Engineer: The surface in question is one face of a NIPSNAP domain-containing protein from Sinomonas, built from helices and strands. A nanobody covers it, mostly with its third loop, CDR3. Numbering runs straight along each chain.
Target: MYRLRAVCIVQYGKFREFAGLAKRISDVCEAKGWAKPRLLVPTAGANNEAVLEFEYPDLATLEAENRSQMTDPEFMGPYRESAAYIYPQTARTEIYEDAFDIA
Starting binder: QVQLVESGGGVVQPGRSLRLSCAASGSTSNIVIEGWYRQAPGKQRELVASIWSGNGFTNYADSVKGRFTISRDNSKNTMYLQMNSLKPEDTAVYYCYALVQIAAFGFLAEFELYWGQGTQVTVSS

The predicted pose of the binder on its target:
């Protein structure tokens, strides 16, 4: 299991607008049969941080859906609009792999 | 933009070892994850091992844990898979792969997945 996290700092007073973009992205993903992201915000952490987290069974699925998203106007619209509501220099993408079979 | 070339496959007896190599060339500084998949006849391609460029974290399929070790030599841009205690069920074509970050603007980066040509490993008595 892979988890892709798109992390950014949302501009003060703009969280509702950013969350609207996140919802539009989530709805597009659902309609296209892509992984549907979760919107995460810190309850104890960096102020105004927001995280969109996608889950994938393998890297091939992650790459194929990422490629499709980057060429889809319905995804790219709200994605491009995000620059108006974040500090763009704070944006980063992190990929996590489920690890450690503790048993 | 990235080329991957595997080597080190072959035919070995059960219980023996092999070391696979994956030499990377091109725009390798943007590789974020690399590793090995394998595909046995009549089966789907499965993840064997991965290694993360930034922190060196490694992960293994349950079927190879404790027997296989993935590592990287940054000076040679080469990834290795040390396969110990080989079993007939390890027989497969082994593919190295690399996930490369292409661009990051906005909150989501763009990625591309590269594959090698594959190298055959056969474990039989």
């Amino acid at each position: 299991m892979y988890r892709l996290r798109a992390v950014c700092i949302v501009q003060y007073g703009k969280f509702r607008e950013f969350a609207g973009l996140a919802k539009r992205i989530s709805d597009v993903c659902e309609a296209k049969g892509w992984a549907k992201p979760r919107l995460l915000v810190p309850t104890a952490g960096a102020n105004n941080e927001a995280v969109l987290e996608f889950e994938y069974p393998d890297l091939a699925t992650l790459e194929a859906e990422n490629r499709s998203q980057m060429t889809d106007p319905e995804f790219m619209g709200p994605y491009r609009e995000s620059a108006a509501y974040i500090y763009p220099q704070t944006a980063r993408t992190e990929i996590y792999e489920d690890a450690f079979d503790i048993a | 933009q990235v080329q991957l070339v595997e080597s080190g496959g072959g035919v070995v007896q059960p219980g023996r070892s092999l070391r696979l190599s994956c030499a990377a060339s091109g725009s390798t500084s943007n590789i974020v994850i690399e590793g090995w998949y394998r595909q046995a006849p009549g089966k789907q391609r499965e993840l064997v091992a991965s290694i993360w460029s930034g922190n060196g974290f490694t992960n293994y399929a349950d079927s190879v844990k404790g027997r296989f070790t993935i590592s990287r030599d940054n000076s040679k841009n080469t990834m290795y898979l040390q396969m110990n205690s080989l079993k007939p069920e390890d027989t497969a074509v082994y593919y190295c792969y690399a996930l490369v970050q292409i661009a990051a603007f906005g909150f989501l980066a763009e990625f591309e997945l590269y594959w090698g040509q594959g190298t055959q490993v056969t474990v039989s008595s």
What does that surface offer a binder?

Analyst: Mostly greasy ground with a few charges. On the target's helices, Leu59, Ala60 and Leu62 lie near Glu63, Asn66 and Arg67, while Met70, Phe75, Met76 and Tyr79 form another nonpolar stretch. The strands add Tyr2, Leu4, Ala6, Thr93, Ile95 and Glu97. In the starting binder, CDR3 covers most of this, Ile33 in CDR1 rests on target Leu59, and CDR2 reaches target Glu97 through Ser50, Trp52 and Asn59. All of this is computed: the structures are models, and each verdict comes from how a prediction model rates the interface, not from a binding assay.

Engineer: The starting design is the first reference. Take the substitution leucine 99 to phenylalanine, in CDR3. The leucine only grazes the target's Leu59, Glu63 and Ile95. What happens?

Analyst: Predicted affinity increases, and this mutant becomes the reference. Phe99 now sits firmly against target Leu59, Leu62 and Ile95. The likely reason is size: a larger, aromatic side chain covers more of a nonpolar patch that the leucine hardly used.

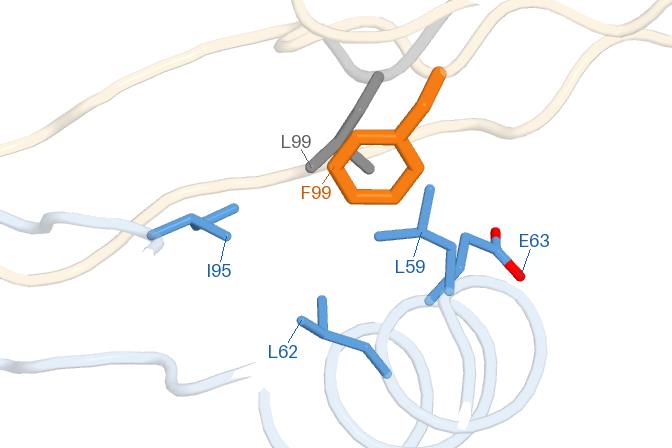
Leucine 99 to phenylalanine, with the old side chain in gray, the new one in orange and target Leu59, Leu62, Glu63 and Ile95 in blue. Each close-up shows one of several predicted models, with close polar atoms joined by dashes; the discussion ignores those that don't recur across predictions.

Engineer: The next mutant combines three CDR3 substitutions: glycine 106 to leucine, phenylalanine 107 to glycine and glutamate 110 to leucine. Gly106 makes only glancing contact with target Ala91, Arg92 and Thr93. Phe107 is buried among target Ala6, Cys8, Tyr79, Ile86 and Ala91, and Glu110 leans on target Met70.

Analyst: Together they raise the predicted affinity, and the reference moves to this mutant. Leu106 packs against target Tyr79 and Arg80, Gly107 keeps backbone hydrogen bonds with target Thr93, and Leu110 covers target Asn66 and Met70. Replacing a charge with a nonpolar side chain beside a methionine probably helps, but the edits arrive together, so none can be credited alone.

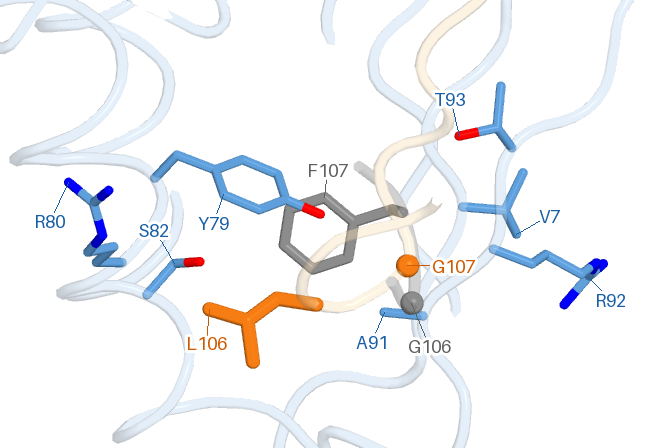
Phenylalanine 107 to glycine and glycine 106 to leucine, with target Val7, Tyr79, Arg80, Ser82, Ala91, Arg92 and Thr93.

Engineer: What about phenylalanine 111 to arginine? In the reference, Phe111 packs on target Thr93 and Ile95, and its backbone hydrogen-bonds to target Asn66.

Analyst: Here predicted affinity decreases sharply, so the reference is unchanged. The model can no longer place Arg111 with confidence, which leaves no reliable new contacts to read. A plausible cause is the exchange of an aromatic ring for a charged chain next to nonpolar Ile95.

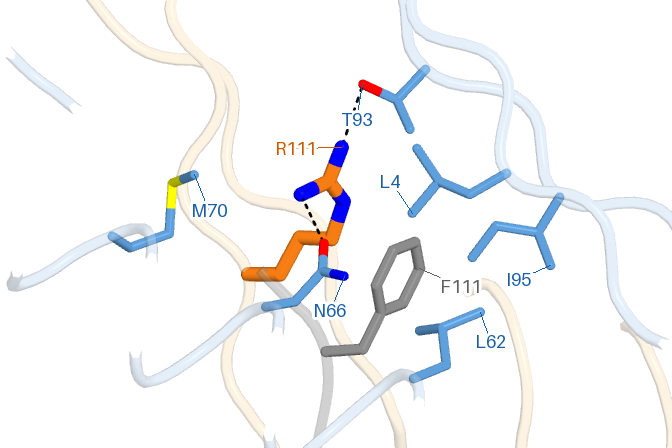
Phenylalanine 111 to arginine, with target Leu4, Leu62, Asn66, Met70, Thr93 and Ile95.

Engineer: The same position comes up again, as phenylalanine 111 to glutamine, paired with asparagine 59 to arginine in CDR2. Asn59 hydrogen-bonds to target Glu97.

Analyst: A large decrease in predicted affinity follows, and the reference stays. Neither new residue gets a dependable position. Glutamine is uncharged, so a shared explanation for both mutants at 111 is the loss of a nonpolar aromatic side chain. The arginine at 59 could be at fault too; this pair cannot separate them.

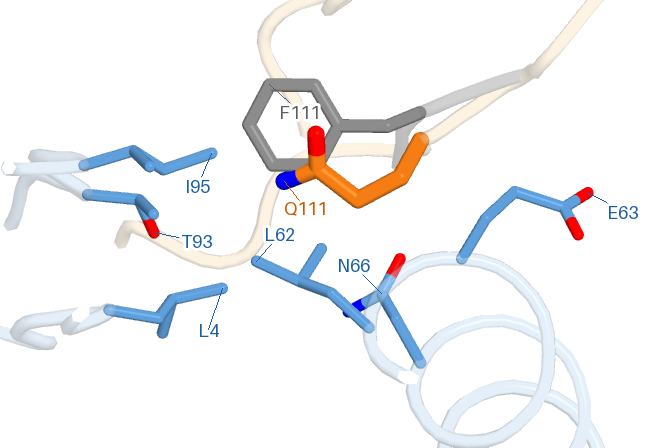
Phenylalanine 111 to glutamine, with target Leu4, Leu62, Glu63, Asn66, Thr93 and Ile95.

Engineer: Consider glycine 107 to arginine. The glycine has no side chain, and it meets target Thr93 through backbone hydrogen bonds.

Analyst: Predicted affinity decreases by a wide margin, and the reference holds. The modelled placement of Arg107 is not trustworthy. Size is the simplest inference: a long side chain probably has no room where the backbone runs so close to the target.

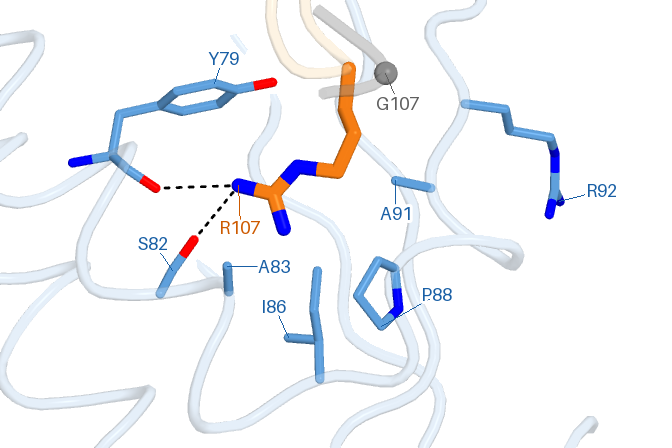
Glycine 107 to arginine, with target Tyr79, Ser82, Ala83, Ile86, Pro88, Ala91 and Arg92.

Engineer: Now leucine 113 to arginine. Leu113 packs on target Leu59, Ala60 and Glu63, so an arginine would bring a positive charge to an acidic neighbor.

Analyst: Even so, predicted affinity decreases, and the reference remains in place. Arg113 does form a salt bridge with target Glu63 and still touches Ala60, but contact with Leu59 is gone. The new charge pair apparently doesn't repay the lost nonpolar cover.

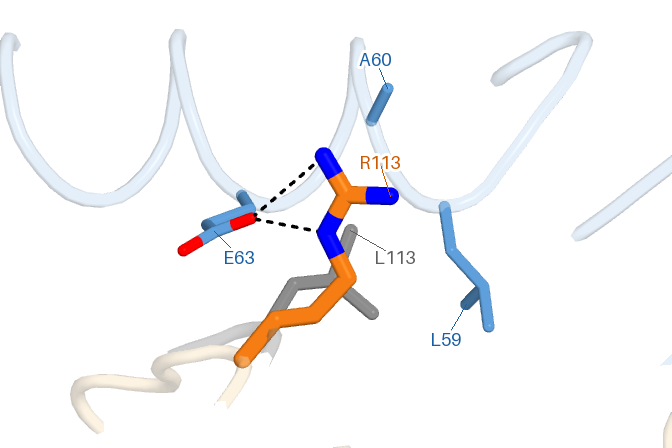
Leucine 113 to arginine, with target Leu59, Ala60 and Glu63.

Engineer: Does alanine 109 to methionine do anything? Ala109 sits against target Thr93, and its backbone hydrogen-bonds to target Asn66 and Thr93.

Analyst: It does: the predicted affinity drops steeply, leaving the reference as it was. Met109 has no confidently modelled position. Both residues are nonpolar, so bulk is the likelier problem, with the longer side chain crowding a tight spot.

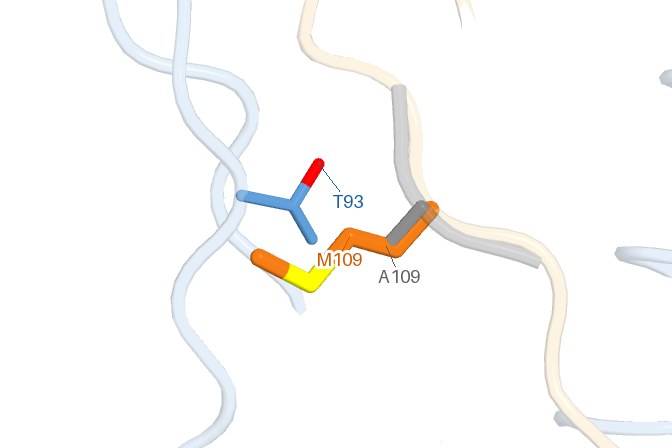
Alanine 109 to methionine, with target Thr93.

Engineer: Another triple mutant: phenylalanine 57 to valine in CDR2, with leucine 106 to aspartate and glycine 107 to serine in CDR3. Phe57 packs on target Ala99, Leu106 on target Tyr79 and Arg80, and Gly107 bonds through its backbone to target Thr93.

Analyst: Predicted affinity decreases heavily, and the reference is kept. None of the three new residues is placed reliably. Putting a charge where leucine packed on Tyr79 may hurt, as may any side chain at 107, but the mutant doesn't show which substitution does the damage.

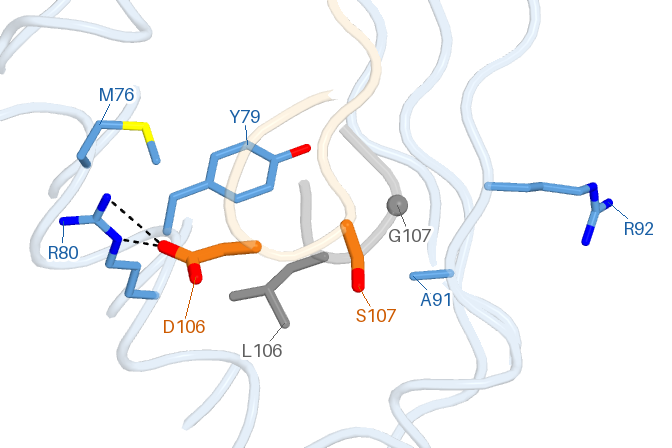
Leucine 106 to aspartate and glycine 107 to serine, with target Met76, Tyr79, Arg80, Ala91 and Arg92.

Engineer: Next, leucine 110 to arginine. The leucine covers target Asn66 and Met70.

Analyst: This lowers the predicted affinity, so the reference doesn't change. Arg110 only skims Asn66 and loses Met70, and nearby Leu113 also lets go of target Leu59. The inference is that a charged chain is a poor substitute for a greasy one beside methionine.

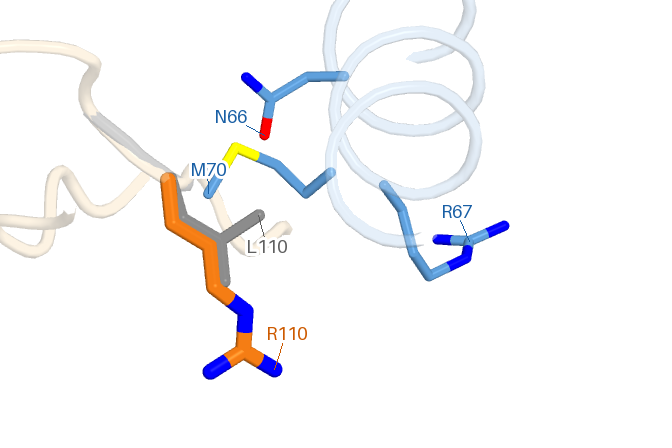
Leucine 110 to arginine, with target Asn66, Arg67 and Met70.

Engineer: This mutant pairs leucine 108 to tyrosine with glutamate 112 to threonine. Leu108 packs on target Met70, Met76 and Tyr79. Glu112 has a salt bridge with target Arg67 but also sits near the like charge of target Glu63.

Analyst: Predicted affinity increases, and the pair is carried forward as the new reference. Tyr108 reaches target Leu4, Ala6, Met70, Phe75 and Tyr79, and hydrogen-bonds to target Gln69. Thr112 hydrogen-bonds to Glu63. A side chain both aromatic and polar plausibly suits this mixed patch, and removing the like charge may help, but the two effects are not separated here.

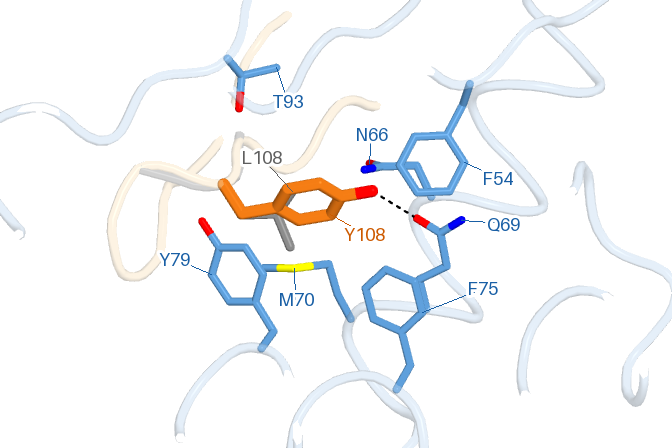
Leucine 108 to tyrosine, with target Phe54, Asn66, Gln69, Met70, Phe75, Tyr79 and Thr93.

Engineer: In CDR1, try isoleucine 33 to leucine. Ile33 packs on target Tyr2 and Leu59.

Analyst: Predicted affinity decreases, and the reference stands. Leu33 keeps Leu59 but not Tyr2. The two side chains are equally greasy and have the same number of atoms, so the difference probably lies in shape.

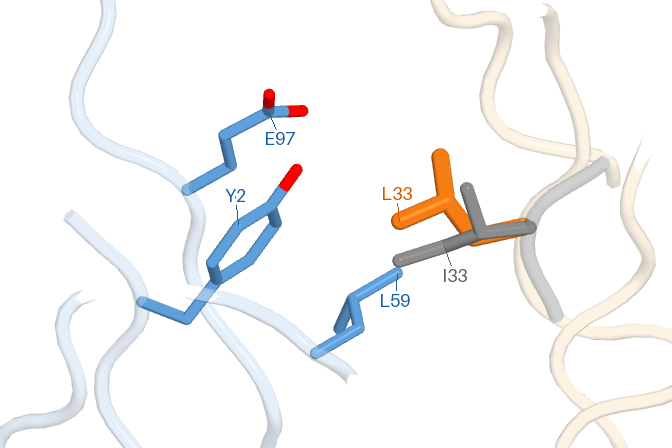
Isoleucine 33 to leucine, with target Tyr2, Leu59 and Glu97.

Engineer: And isoleucine 102 to valine, in CDR3? That isoleucine has no lasting contact with the target.

Analyst: Predicted affinity is essentially unchanged, and the reference is retained. Val102 doesn't touch the target either, which fits the flat result. The hydrogen bond from Thr112 to target Glu63 disappears in this model at no visible cost.

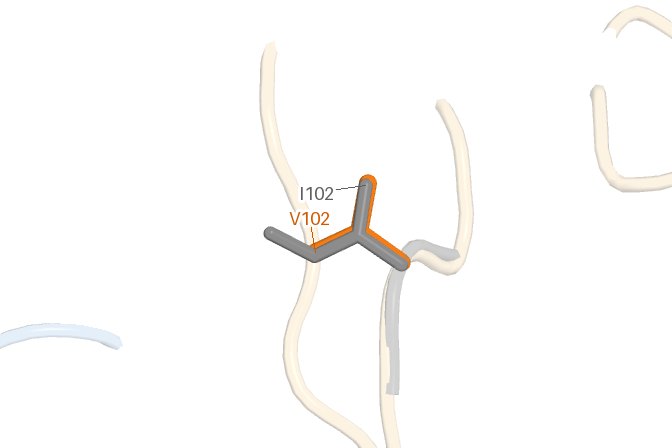
Isoleucine 102 to valine, with no target residue close enough to be drawn.

Engineer: Suppose isoleucine 102 to valine is joined by tyrosine 108 to phenylalanine. Tyr108 has its broad nonpolar contacts and the hydrogen bond to target Gln69.

Analyst: Now predicted affinity decreases, and the reference is not replaced. Phe108 still packs on target Met70, Phe75 and Tyr79, but loses Leu4, Ala6 and the bond to Gln69. Since the valine alone changes nothing, the loss points to position 108, where the missing hydroxyl is the likely reason.

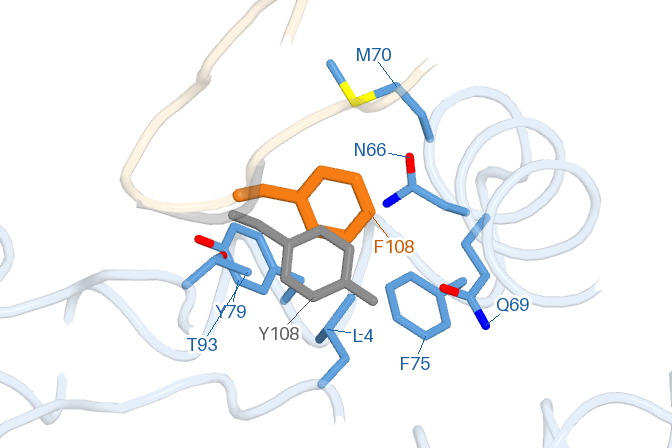
Tyrosine 108 to phenylalanine, with target Leu4, Asn66, Gln69, Met70, Phe75, Tyr79 and Thr93.

Engineer: What follows from phenylalanine 105 to tryptophan together with leucine 113 to tyrosine? Phe105 packs on target Met76 and Arg80, Leu113 on target Ala60 and Glu63.

Analyst: A severe decrease in predicted affinity, with the reference untouched. Yet Trp105 adds contact with target Tyr79, and Tyr113 touches Leu59, Ala60 and Glu63, with a hydrogen bond to the backbone of Ala60. The contacts don't explain the result, and the pair doesn't reveal which substitution is responsible.

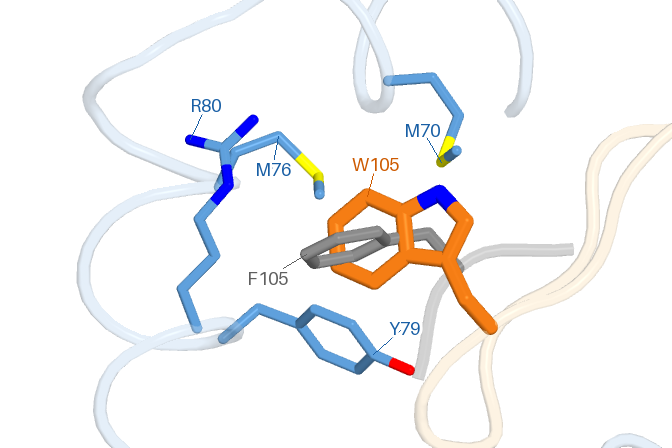
Phenylalanine 105 to tryptophan, with target Met70, Met76, Tyr79 and Arg80.

Engineer: Back to CDR1, with isoleucine 33 to phenylalanine. The isoleucine still rests on target Tyr2 and Leu59.

Analyst: Predicted affinity decreases strongly, and the reference survives. Phe33 keeps both neighbors, so lost contact at this position is not the answer. The ring may simply be too bulky for the site.

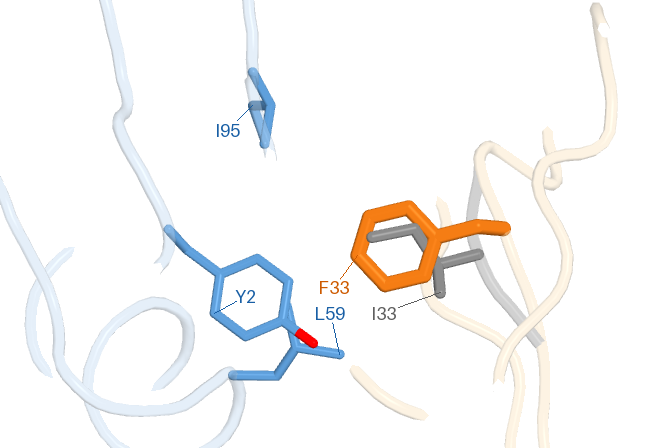
Isoleucine 33 to phenylalanine, with target Tyr2, Leu59 and Ile95.

Engineer: Then tryptophan 52 to isoleucine, in CDR2. Trp52 packs on target Tyr2, Ile95, Tyr96 and Glu97, and hydrogen-bonds to Glu97.

Analyst: Predicted affinity increases, and this mutant takes over as the reference. That is surprising on contacts alone, because Ile52 keeps only the packing on Glu97. The contacts don't account for the gain; a smaller side chain may fit better here, but that is a guess.

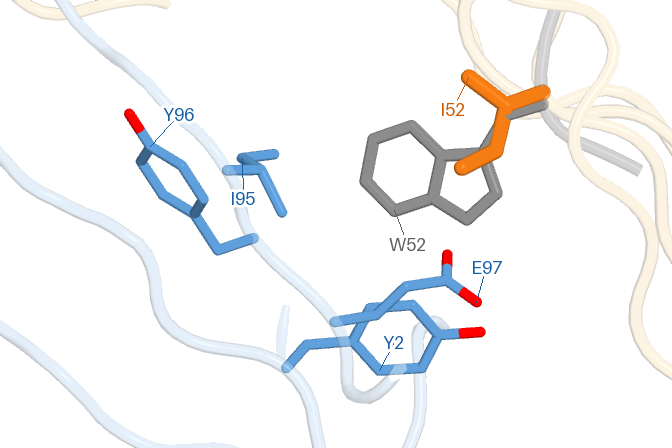
Tryptophan 52 to isoleucine, with target Tyr2, Ile95, Tyr96 and Glu97.

Engineer: Which design is the best overall, and how does it compare with the start?

Analyst: This latest reference is. Its predicted affinity is far higher than the starting design's, and its interface is modelled with confidence. It carries isoleucine 52, phenylalanine 99, leucine 106, glycine 107, tyrosine 108, leucine 110 and threonine 112.
Final binder: QVQLVESGGGVVQPGRSLRLSCAASGSTSNIVIEGWYRQAPGKQRELVASIISGNGFTNYADSVKGRFTISRDNSKNTMYLQMNSLKPEDTAVYYCYAFVQIAAFLGYALFTLYWGQGTQVTVSS

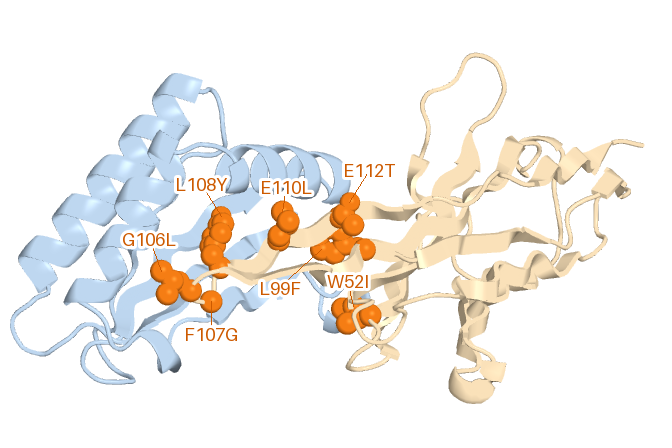
The whole final complex, with the target in pale blue, the binder in pale orange and the side chains that differ from the start as orange spheres.

Engineer: So what does this target want from a binder?

Analyst: The predictions favor a CDR3 that is greasy, aromatic in places and very slim in others. Phenylalanine at 99 covers target Leu59, Leu62 and Ile95, and phenylalanine at 111 lies on Thr93 and Ile95. Leucines suit 110 and 113, where arginine scores worse, even with a salt bridge to Glu63. Tyrosine suits 108, combining nonpolar contact with a hydrogen bond to Gln69.

Small residues are favored where the backbone meets Thr93: glycine at 107 and alanine at 109. Outside CDR3, isoleucine is preferred at 33 over leucine or phenylalanine, and at 52 over tryptophan.

Some lessons stay tentative. Leucine at 106 and threonine at 112 arrive with other substitutions, and replacements at 57, 59 and 105 are tried only in combinations that fail. Keeping Phe57, Asn59 and Phe105 is therefore the cautious choice. Position 102, away from the target, tolerates valine.

What the predictions advise against is charge on the nonpolar patches, bulk at 107 and 109, and trusting added contacts by themselves: some mutants keep or gain them and still fare worse.